The starting design is a 65-residue minibinder that rests its second and third helices against the strands and loops of its target, an S1 RNA-binding domain-containing protein from Bacillaceae.

Target: DVVEGTVQRLTDFGAFANVGGVDGLVHISRISHERVEQPSEVLEQAQKVKVKVISVDADKQRISLSIKAAQPGPWENVAGEIKVG

Starting binder: MSVEEIRRAARRMLAEFEGRGDLSVANLKMIRLLRRFLEFIEEYPQWADMVFEDVRERARRVRNQ

Structure prediction before any mutation:
């Protein structure tokens, strides 16, 4: 499922985003379909982003998020239009 | 792995890449990444194992270039 989060902090390894009162990590490899060297290239603190939950570890209160997985790719849009006709 | 084991492993990896004498962009970026990772786990130890998995994979790719 795709949910909305708010970017709380940027690090070299990704961005922390708050989702429904819980902080999750968007790993830098999951920020964009394009290669990103630093999260600040495409994200800002307090920015609202759509994310998909990749994994949850309730014992450690860790949530892994992906911005990339929450976005439709060009092929997904084309495929949907073709199918529906 | 515990945070202590991860820190020790990351320090060993850093020494490995620093000791190669390799001035390629990939090697220098890996050294910087490992230094930043060691800083990251001091602030966010609960995330160390998740992030370290990706750091190890990145290091493996640099080794295989």
């Amino acid at each position: 499922d795709v949910v909305e989060g708010t970017v709380q902090r940027l690090t070299d390894f990704g961005a922390f985003a708050n989702v429904g009162g819980v902080d999750g990590l968007v790993h830098i490899s999951r920020i964009s379909h394009e290669r990103v060297e630093q999260p600040s290239e495409v994200l800002e603190q307090a920015q609202k982003v759509k994310v998909k939950v990749i994994s949850v570890d309730a014992d450690k209160q860790r949530i892994s998020l992906s911005i990339k997985a929450a976005q439709p790719g060009p092929w997904e849009n084309v495929a949907g239009e073709i199918k529906v006709g | 792995m515990s945070v202590e084991e991860i820190r020790r492993a990351a320090r060993r990896m850093l020494a490995e890449f620093e000791g190669r004498g390799d001035l390629s962009v990939a090697n220098l970026k890996m050294i910087r990444l490992l230094r930043r990772f060691l800083e990251f786990i001091e602030e966010y130890p609960q995330w160390a194992d998740m992030v370290f998995e990706d750091v190890r994979e990145r290091a493996r790719r640099v080794r295989n270039q």

The binder's L33, R36, F37, F40, V51 and V55 surround target F13, while its F40, Y44 and W47 meet target F16. Salt bridges join binder K29, R36 and E43 to target E37, D12 and R9, respectively, and binder D49 to target K60 and R62.

All structures and binding outcomes here come from computer models of the complex, not from measurement. Each mutant changes the binder and is compared with the parent, the best design so far.

## Mutant 1: L23D and R36K

The changes evaluated are L23D and R36K, and the binder is predicted to hold the target about as tightly as the parent. Loop position 23 has no lasting target contact either way. In helix 2, lysine still lies against target D12 and F13 but loses arginine's salt bridge to D12, suggesting that this bridge is dispensable. The parent stays.

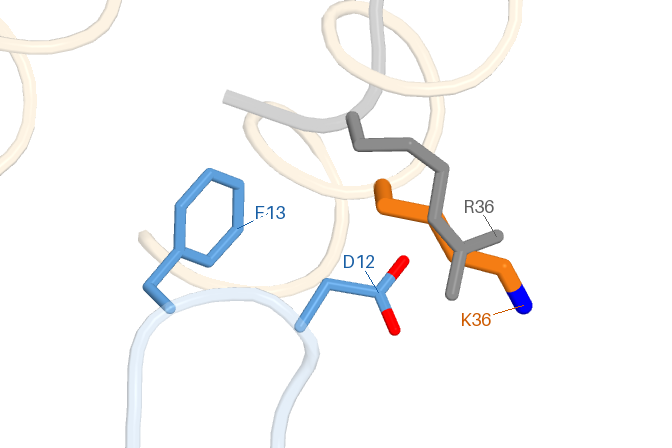
R36K beside target D12 and F13, with the old side chain gray, the new one orange and target residues blue. Here and below, any dashes link polar atoms that lie close in one sampled model; only those that persist from model to model count as bonds in the text.

## Mutant 2: W47Q and M50E

Computed for W47Q with M50E: weaker binding. In the parent's helix 3, W47 covers target F16, G24, L25, R62 and I63, and M50 touches target S64. The mutant cannot be placed reliably. Losing the broad ring is a plausible cause, though neither change is tested alone.

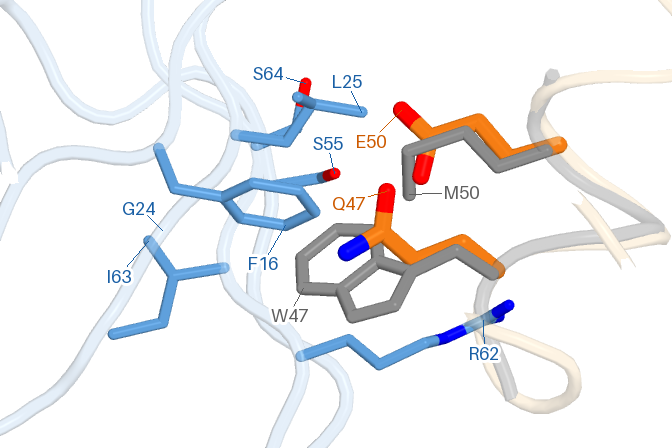
W47Q and M50E laid onto the earlier pose, near target F16, L25, R62 and S64.

## Mutant 3: R36M and D54H

The predicted effect of R36M with D54H on affinity is detrimental. Methionine cannot form arginine's salt bridge to target D12, and histidine replaces a helix 3 aspartate that hydrogen-bonds to target H27. The mutant's pose is uncertain, so its contacts cannot tell us which matters.

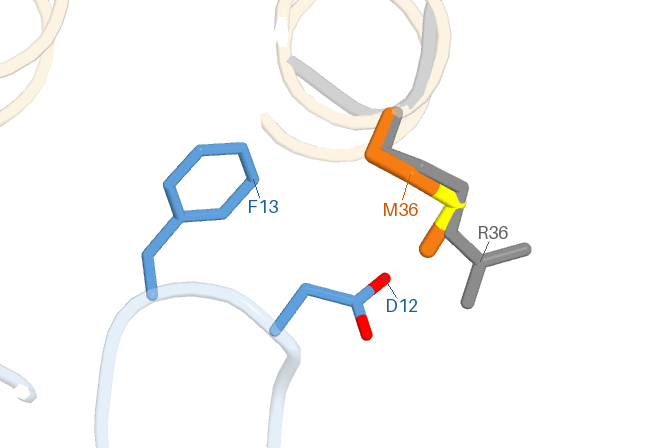
R36M laid onto the earlier pose, beside target D12 and F13.

## Mutant 4: R36L and D49S

Compared with the parent, the binder carrying R36L and D49S shows a large predicted loss of affinity. Both changes remove charges that formed salt bridges, R36 with target D12 and D49 with target K60 and R62. Losing them together may be too much, but no dependable pose emerges to check this.

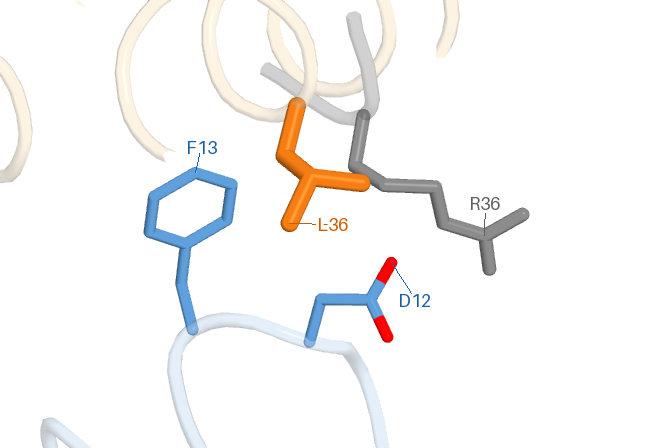
R36L with target D12 and F13.

## Mutant 5: F37V and F40S

Here we evaluate F37V and F40S, and the result is a looser binder in the model. Both helix 2 rings contact target F13 in the parent, and F40 also reaches target T11 and F16. Smaller side chains probably leave this surface poorly covered, although the new arrangement is unresolved.

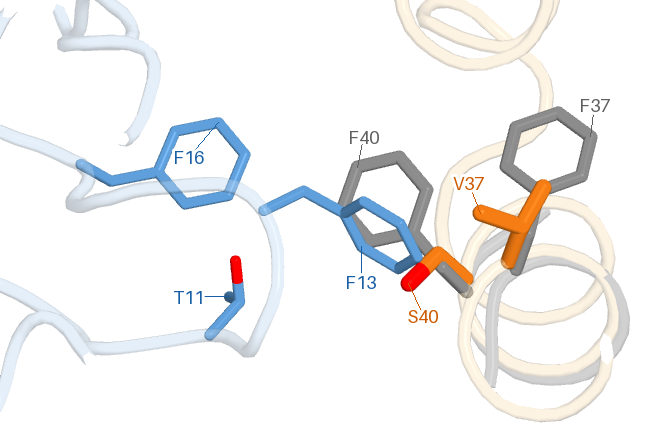
F37V and F40S laid onto the earlier pose, with target T11, F13 and F16.

## Mutant 6: D54G

Computed for D54G: essentially unaltered binding. Glycine gives up the aspartate's hydrogen bond and packing with target H27 and makes no lasting contact of its own. That interaction seems to add little overall, and the parent is retained.

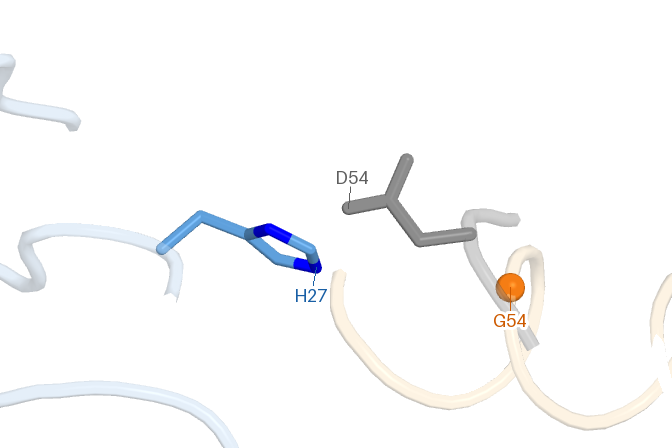
D54G next to target H27.

## Mutant 7: E43Q and W47K

The expected effect of E43Q with W47K on affinity is strongly detrimental. Glutamine removes the charge that paired with target R9. Lysine replaces a ring with a flexible, positive chain, probably a poor match for target F16, L25 and the positive R62. The model finds no convincing placement, so this remains inference.

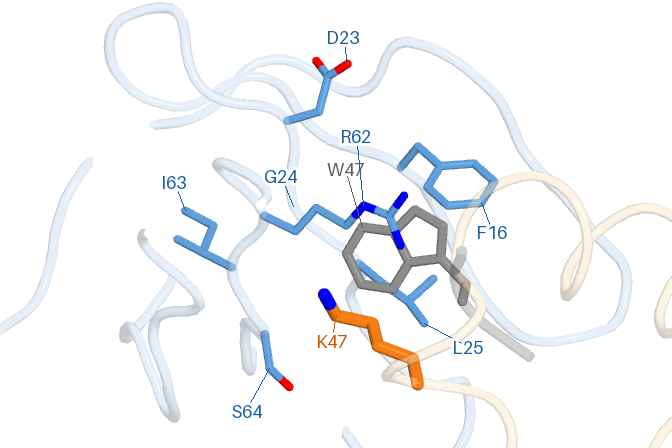
W47K among target F16, L25, R62 and I63.

## Mutant 8: L33R and W47Y

Against the parent, the binder with L33R and W47Y shows a predicted gain in affinity. Arginine, like leucine, leans on target F13. Tyrosine keeps tryptophan's contacts with target F16, L25, R62 and I63, drops G24, and adds a hydrogen bond to the I63 backbone. Binder M50 now reaches target H27, while binder R61 comes near the like-charged target R35.

A ring that also hydrogen-bonds plausibly suits this site, but the credit belongs to the pair. Both changes enter the parent.

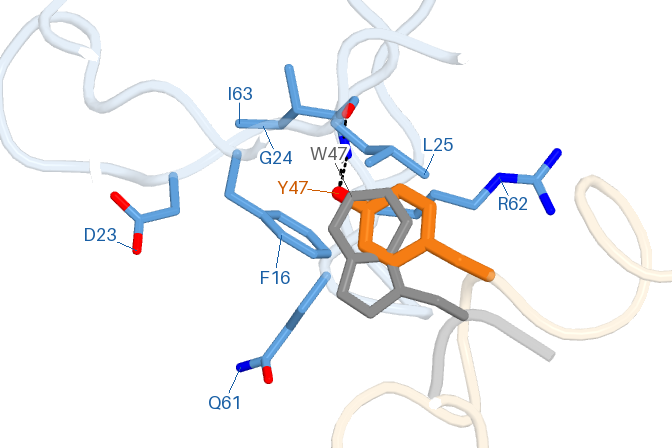
W47Y with target F16, L25, R62 and I63.

## Mutant 9: F40Y and V51A

With F40Y and V51A under evaluation, the binder is predicted to be looser than its parent. Y40 touches target R9, T11 and F13 but no longer F16, and A51 still meets F13. Binder Y44 gains a hydrogen bond to target D23, yet binder R33, R36 and F37 all leave F13. The weakened enclosure of that ring may explain the loss.

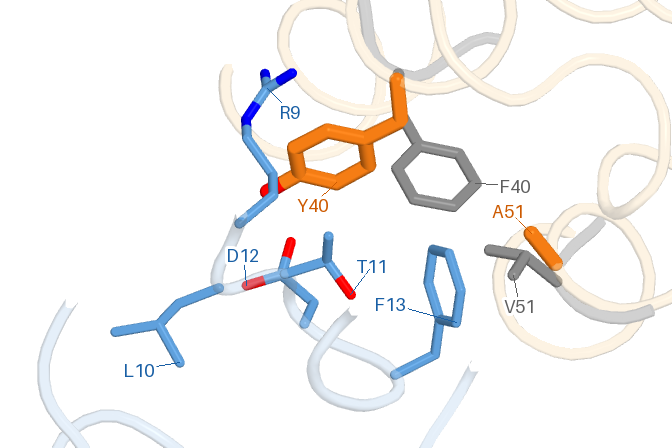
F40Y and V51A, with the old binder laid onto the new pose, near target R9, T11 and F13.

## Mutant 10: D49Q and M50H

Computed for D49Q with M50H: weaker binding. Q49 loses the salt bridge to target R62, and H50 only grazes target S64, whereas methionine lay against target L25 and H27. Binder R61 moves away from target R35, but that relief apparently does not repay the lost contacts.

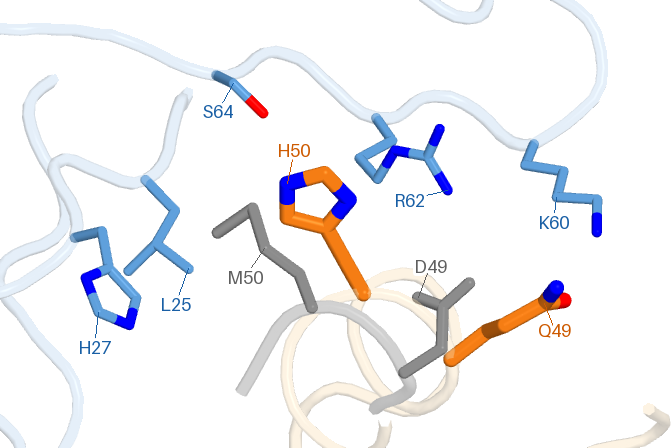
D49Q and M50H near target L25, H27, R62 and S64.

## Mutant 11: R33Y and M50E

The predicted effect of R33Y with M50E on affinity is beneficial. Y33 maintains the contact with target F13, now ring to ring. E50 trades packing against target L25 and H27 for salt bridges to target R30 and R62 and a hydrogen bond to S64, a natural role for an acid near two arginines.

Both changes are carried forward. M50E also appeared in mutant 2, which suggests that W47Q was the liability there.

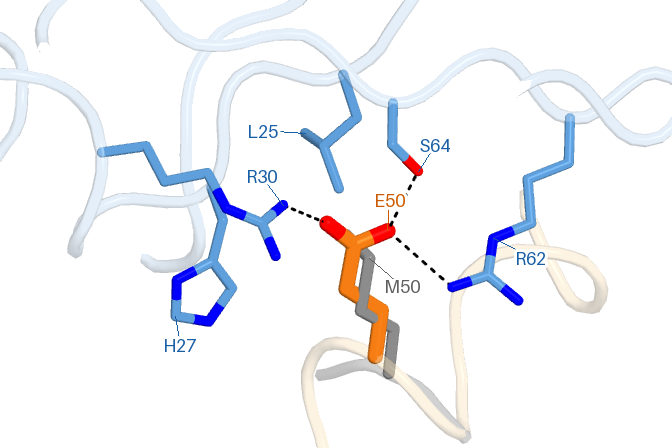
M50E with target R30, R62 and S64.

## Mutant 12: F40Y

Relative to the parent, the binder carrying F40Y shows a large predicted drop in affinity. Phenylalanine sits against target F13 and F16, and with tyrosine no trustworthy pose is found. The only addition is a hydroxyl, so we infer that this site has little room for it or cannot satisfy it.

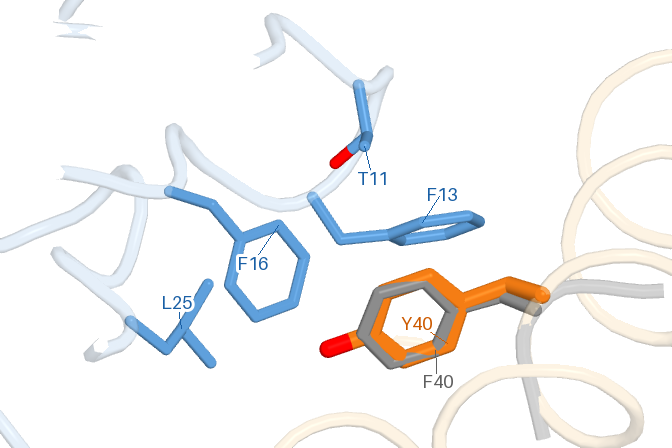
F40Y near target T11, F13, F16 and L25.

## Mutant 13: E50I

The change evaluated is E50I, and it yields a binder predicted to be looser. Isoleucine touches target R62 but can form neither the salt bridges to target R30 and R62 nor the hydrogen bond to S64. This single change supports a preference for glutamate's polar interactions over nonpolar contact here.

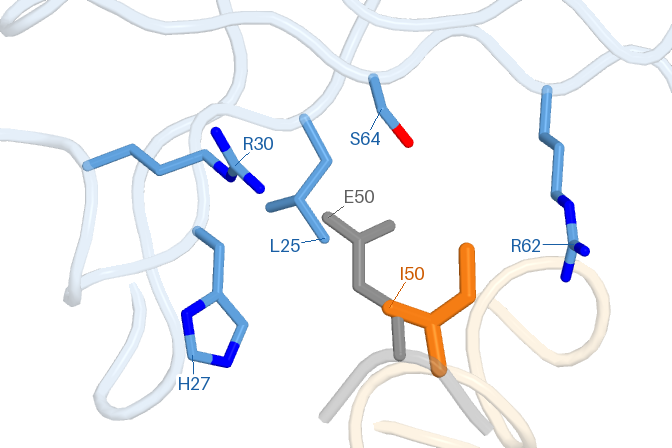
E50I beside target R30, R62 and S64.

## Mutant 14: F37I and E50Q

Computed for F37I with E50Q: much weaker binding. I37 still contacts target F13, and binder R36 gains contact with target D12. Q50 preserves the hydrogen bond to target S64 but loses both salt bridges. Charge therefore looks important, though the missing ring at 37 may contribute.

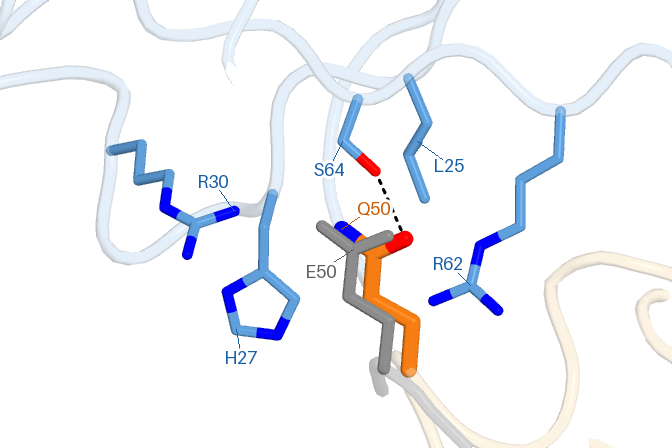
E50Q with target R30, R62 and S64.

## Mutant 15: F40M

The modelled effect of F40M on affinity is detrimental. Methionine still reaches target F13 and F16, but its neighbors rearrange. Binder Y44 and Y47 gain hydrogen bonds to target D23, while Y44 loses its bond to target R9, R36 leaves target F13, and E50 loses its bridge to target R30. The rigid phenyl ring may help hold the wider interface in register.

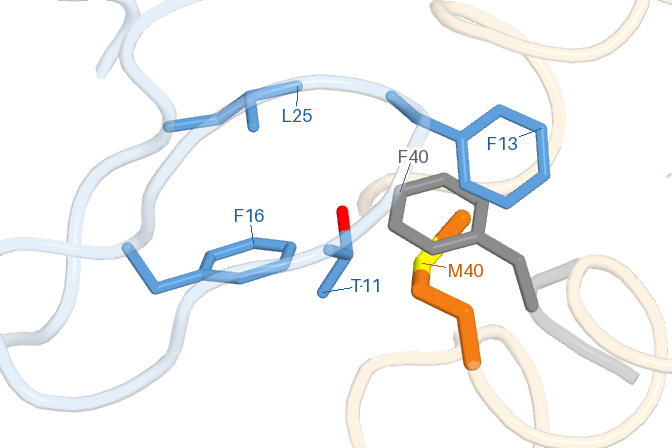
F40M against target F13 and F16.

## Mutant 16: Y33L and E50R

Compared with the parent, the binder bearing Y33L and E50R shows a steep predicted loss of affinity. L33 keeps contact with target F13, but R50 merely brushes target R62, and glutamate's bridges and hydrogen bond vanish. New contacts from binder R36 to target D12 and binder D49 to target K60 do not compensate. Repulsion from the target's arginines is a likely contributor.

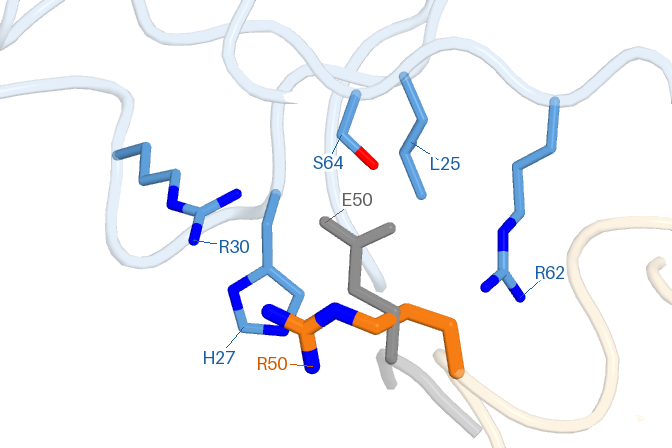
E50R near target R30, R62 and S64.

## Mutant 17: D54G

We evaluate D54G on the present parent, and the binder is predicted to be tighter. The aspartate now scarcely reaches target H27, and glycine has no stable contact. Binder V55 gains contact with target F13, while E50 loses its bridge to target R62.

These contacts do not clearly explain the gain, though removing the side chain may let helix 3 settle. The same change was neutral in mutant 6, so its value appears to depend on context. G54 joins the parent.

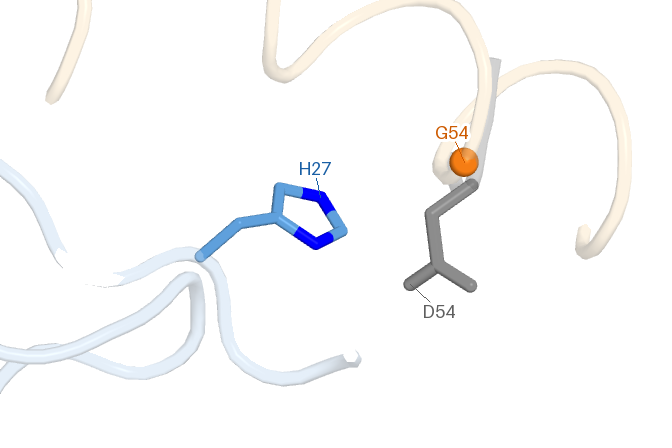
D54G beside target H27.

## Mutant 18: Y33F and V55I

Computed for Y33F with V55I: weaker binding. One change removes a hydroxyl and the other adds a carbon, yet both positions still touch target F13. The contacts leave this result unexplained.

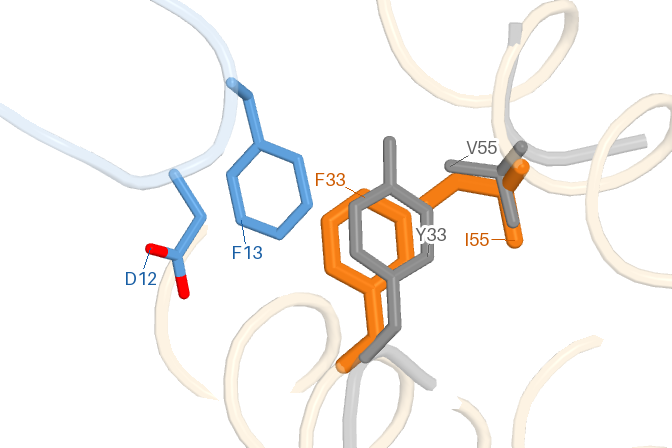
Y33F and V55I with target D12 and F13.

## Mutant 19: E43H

For E43H, no appreciable effect on affinity is expected. Histidine loses glutamate's salt bridge to target R9 and finds no lasting partner. The bridge thus seems to contribute little, and the parent keeps E43.

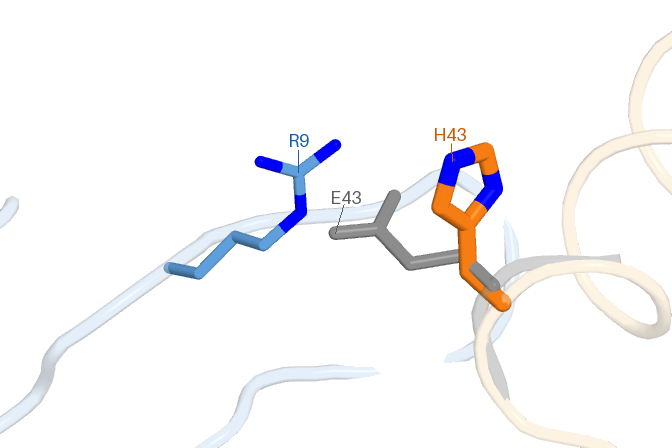
E43H near target R9.

## What this target wants

The best design is mutant 17, which differs from the start by L33Y, W47Y, M50E and D54G. It is predicted to bind far more tightly, and its interface is modelled with confidence.

Final binder: MSVEEIRRAARRMLAEFEGRGDLSVANLKMIRYLRRFLEFIEEYPQYADEVFEGVRERARRVRNQ

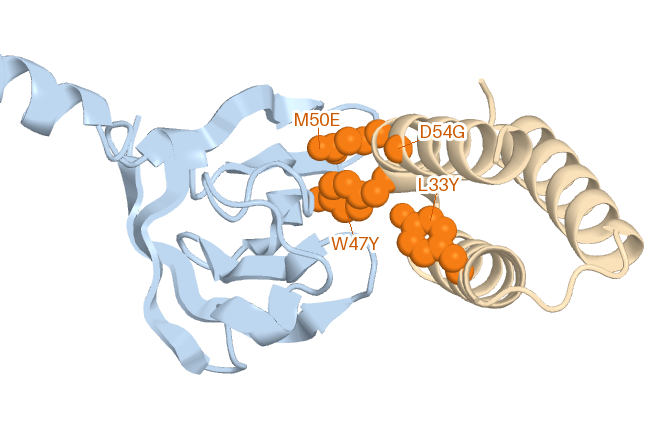
The final complex, with the target pale blue, the binder pale orange and side chains that differ from the start as orange spheres.

The predictions favor a largely nonpolar cradle for target F13, built from binder Y33, F37, F40, V51 and V55, with R36 alongside. Position 40, which also meets target F16, prefers phenylalanine: even tyrosine or methionine alone lowers predicted affinity. At 47 they favor an aromatic ring over target F16, L25 and R62, with tyrosine also bonding to the backbone of target I63. Binder Y44 adds further cover for F16 and a hydrogen bond to target R9.

At 50 the favored residue is glutamate, pairing with target R30 and hydrogen-bonding to target S64. Position 54 needs no side chain, and the salt bridges from binder 36 and 43 each appear expendable. The models argue against replacing the rings at 37, 40 and 47 with non-aromatic residues, and against neutralizing or reversing the charge at 50, although several of these lessons rest on paired changes.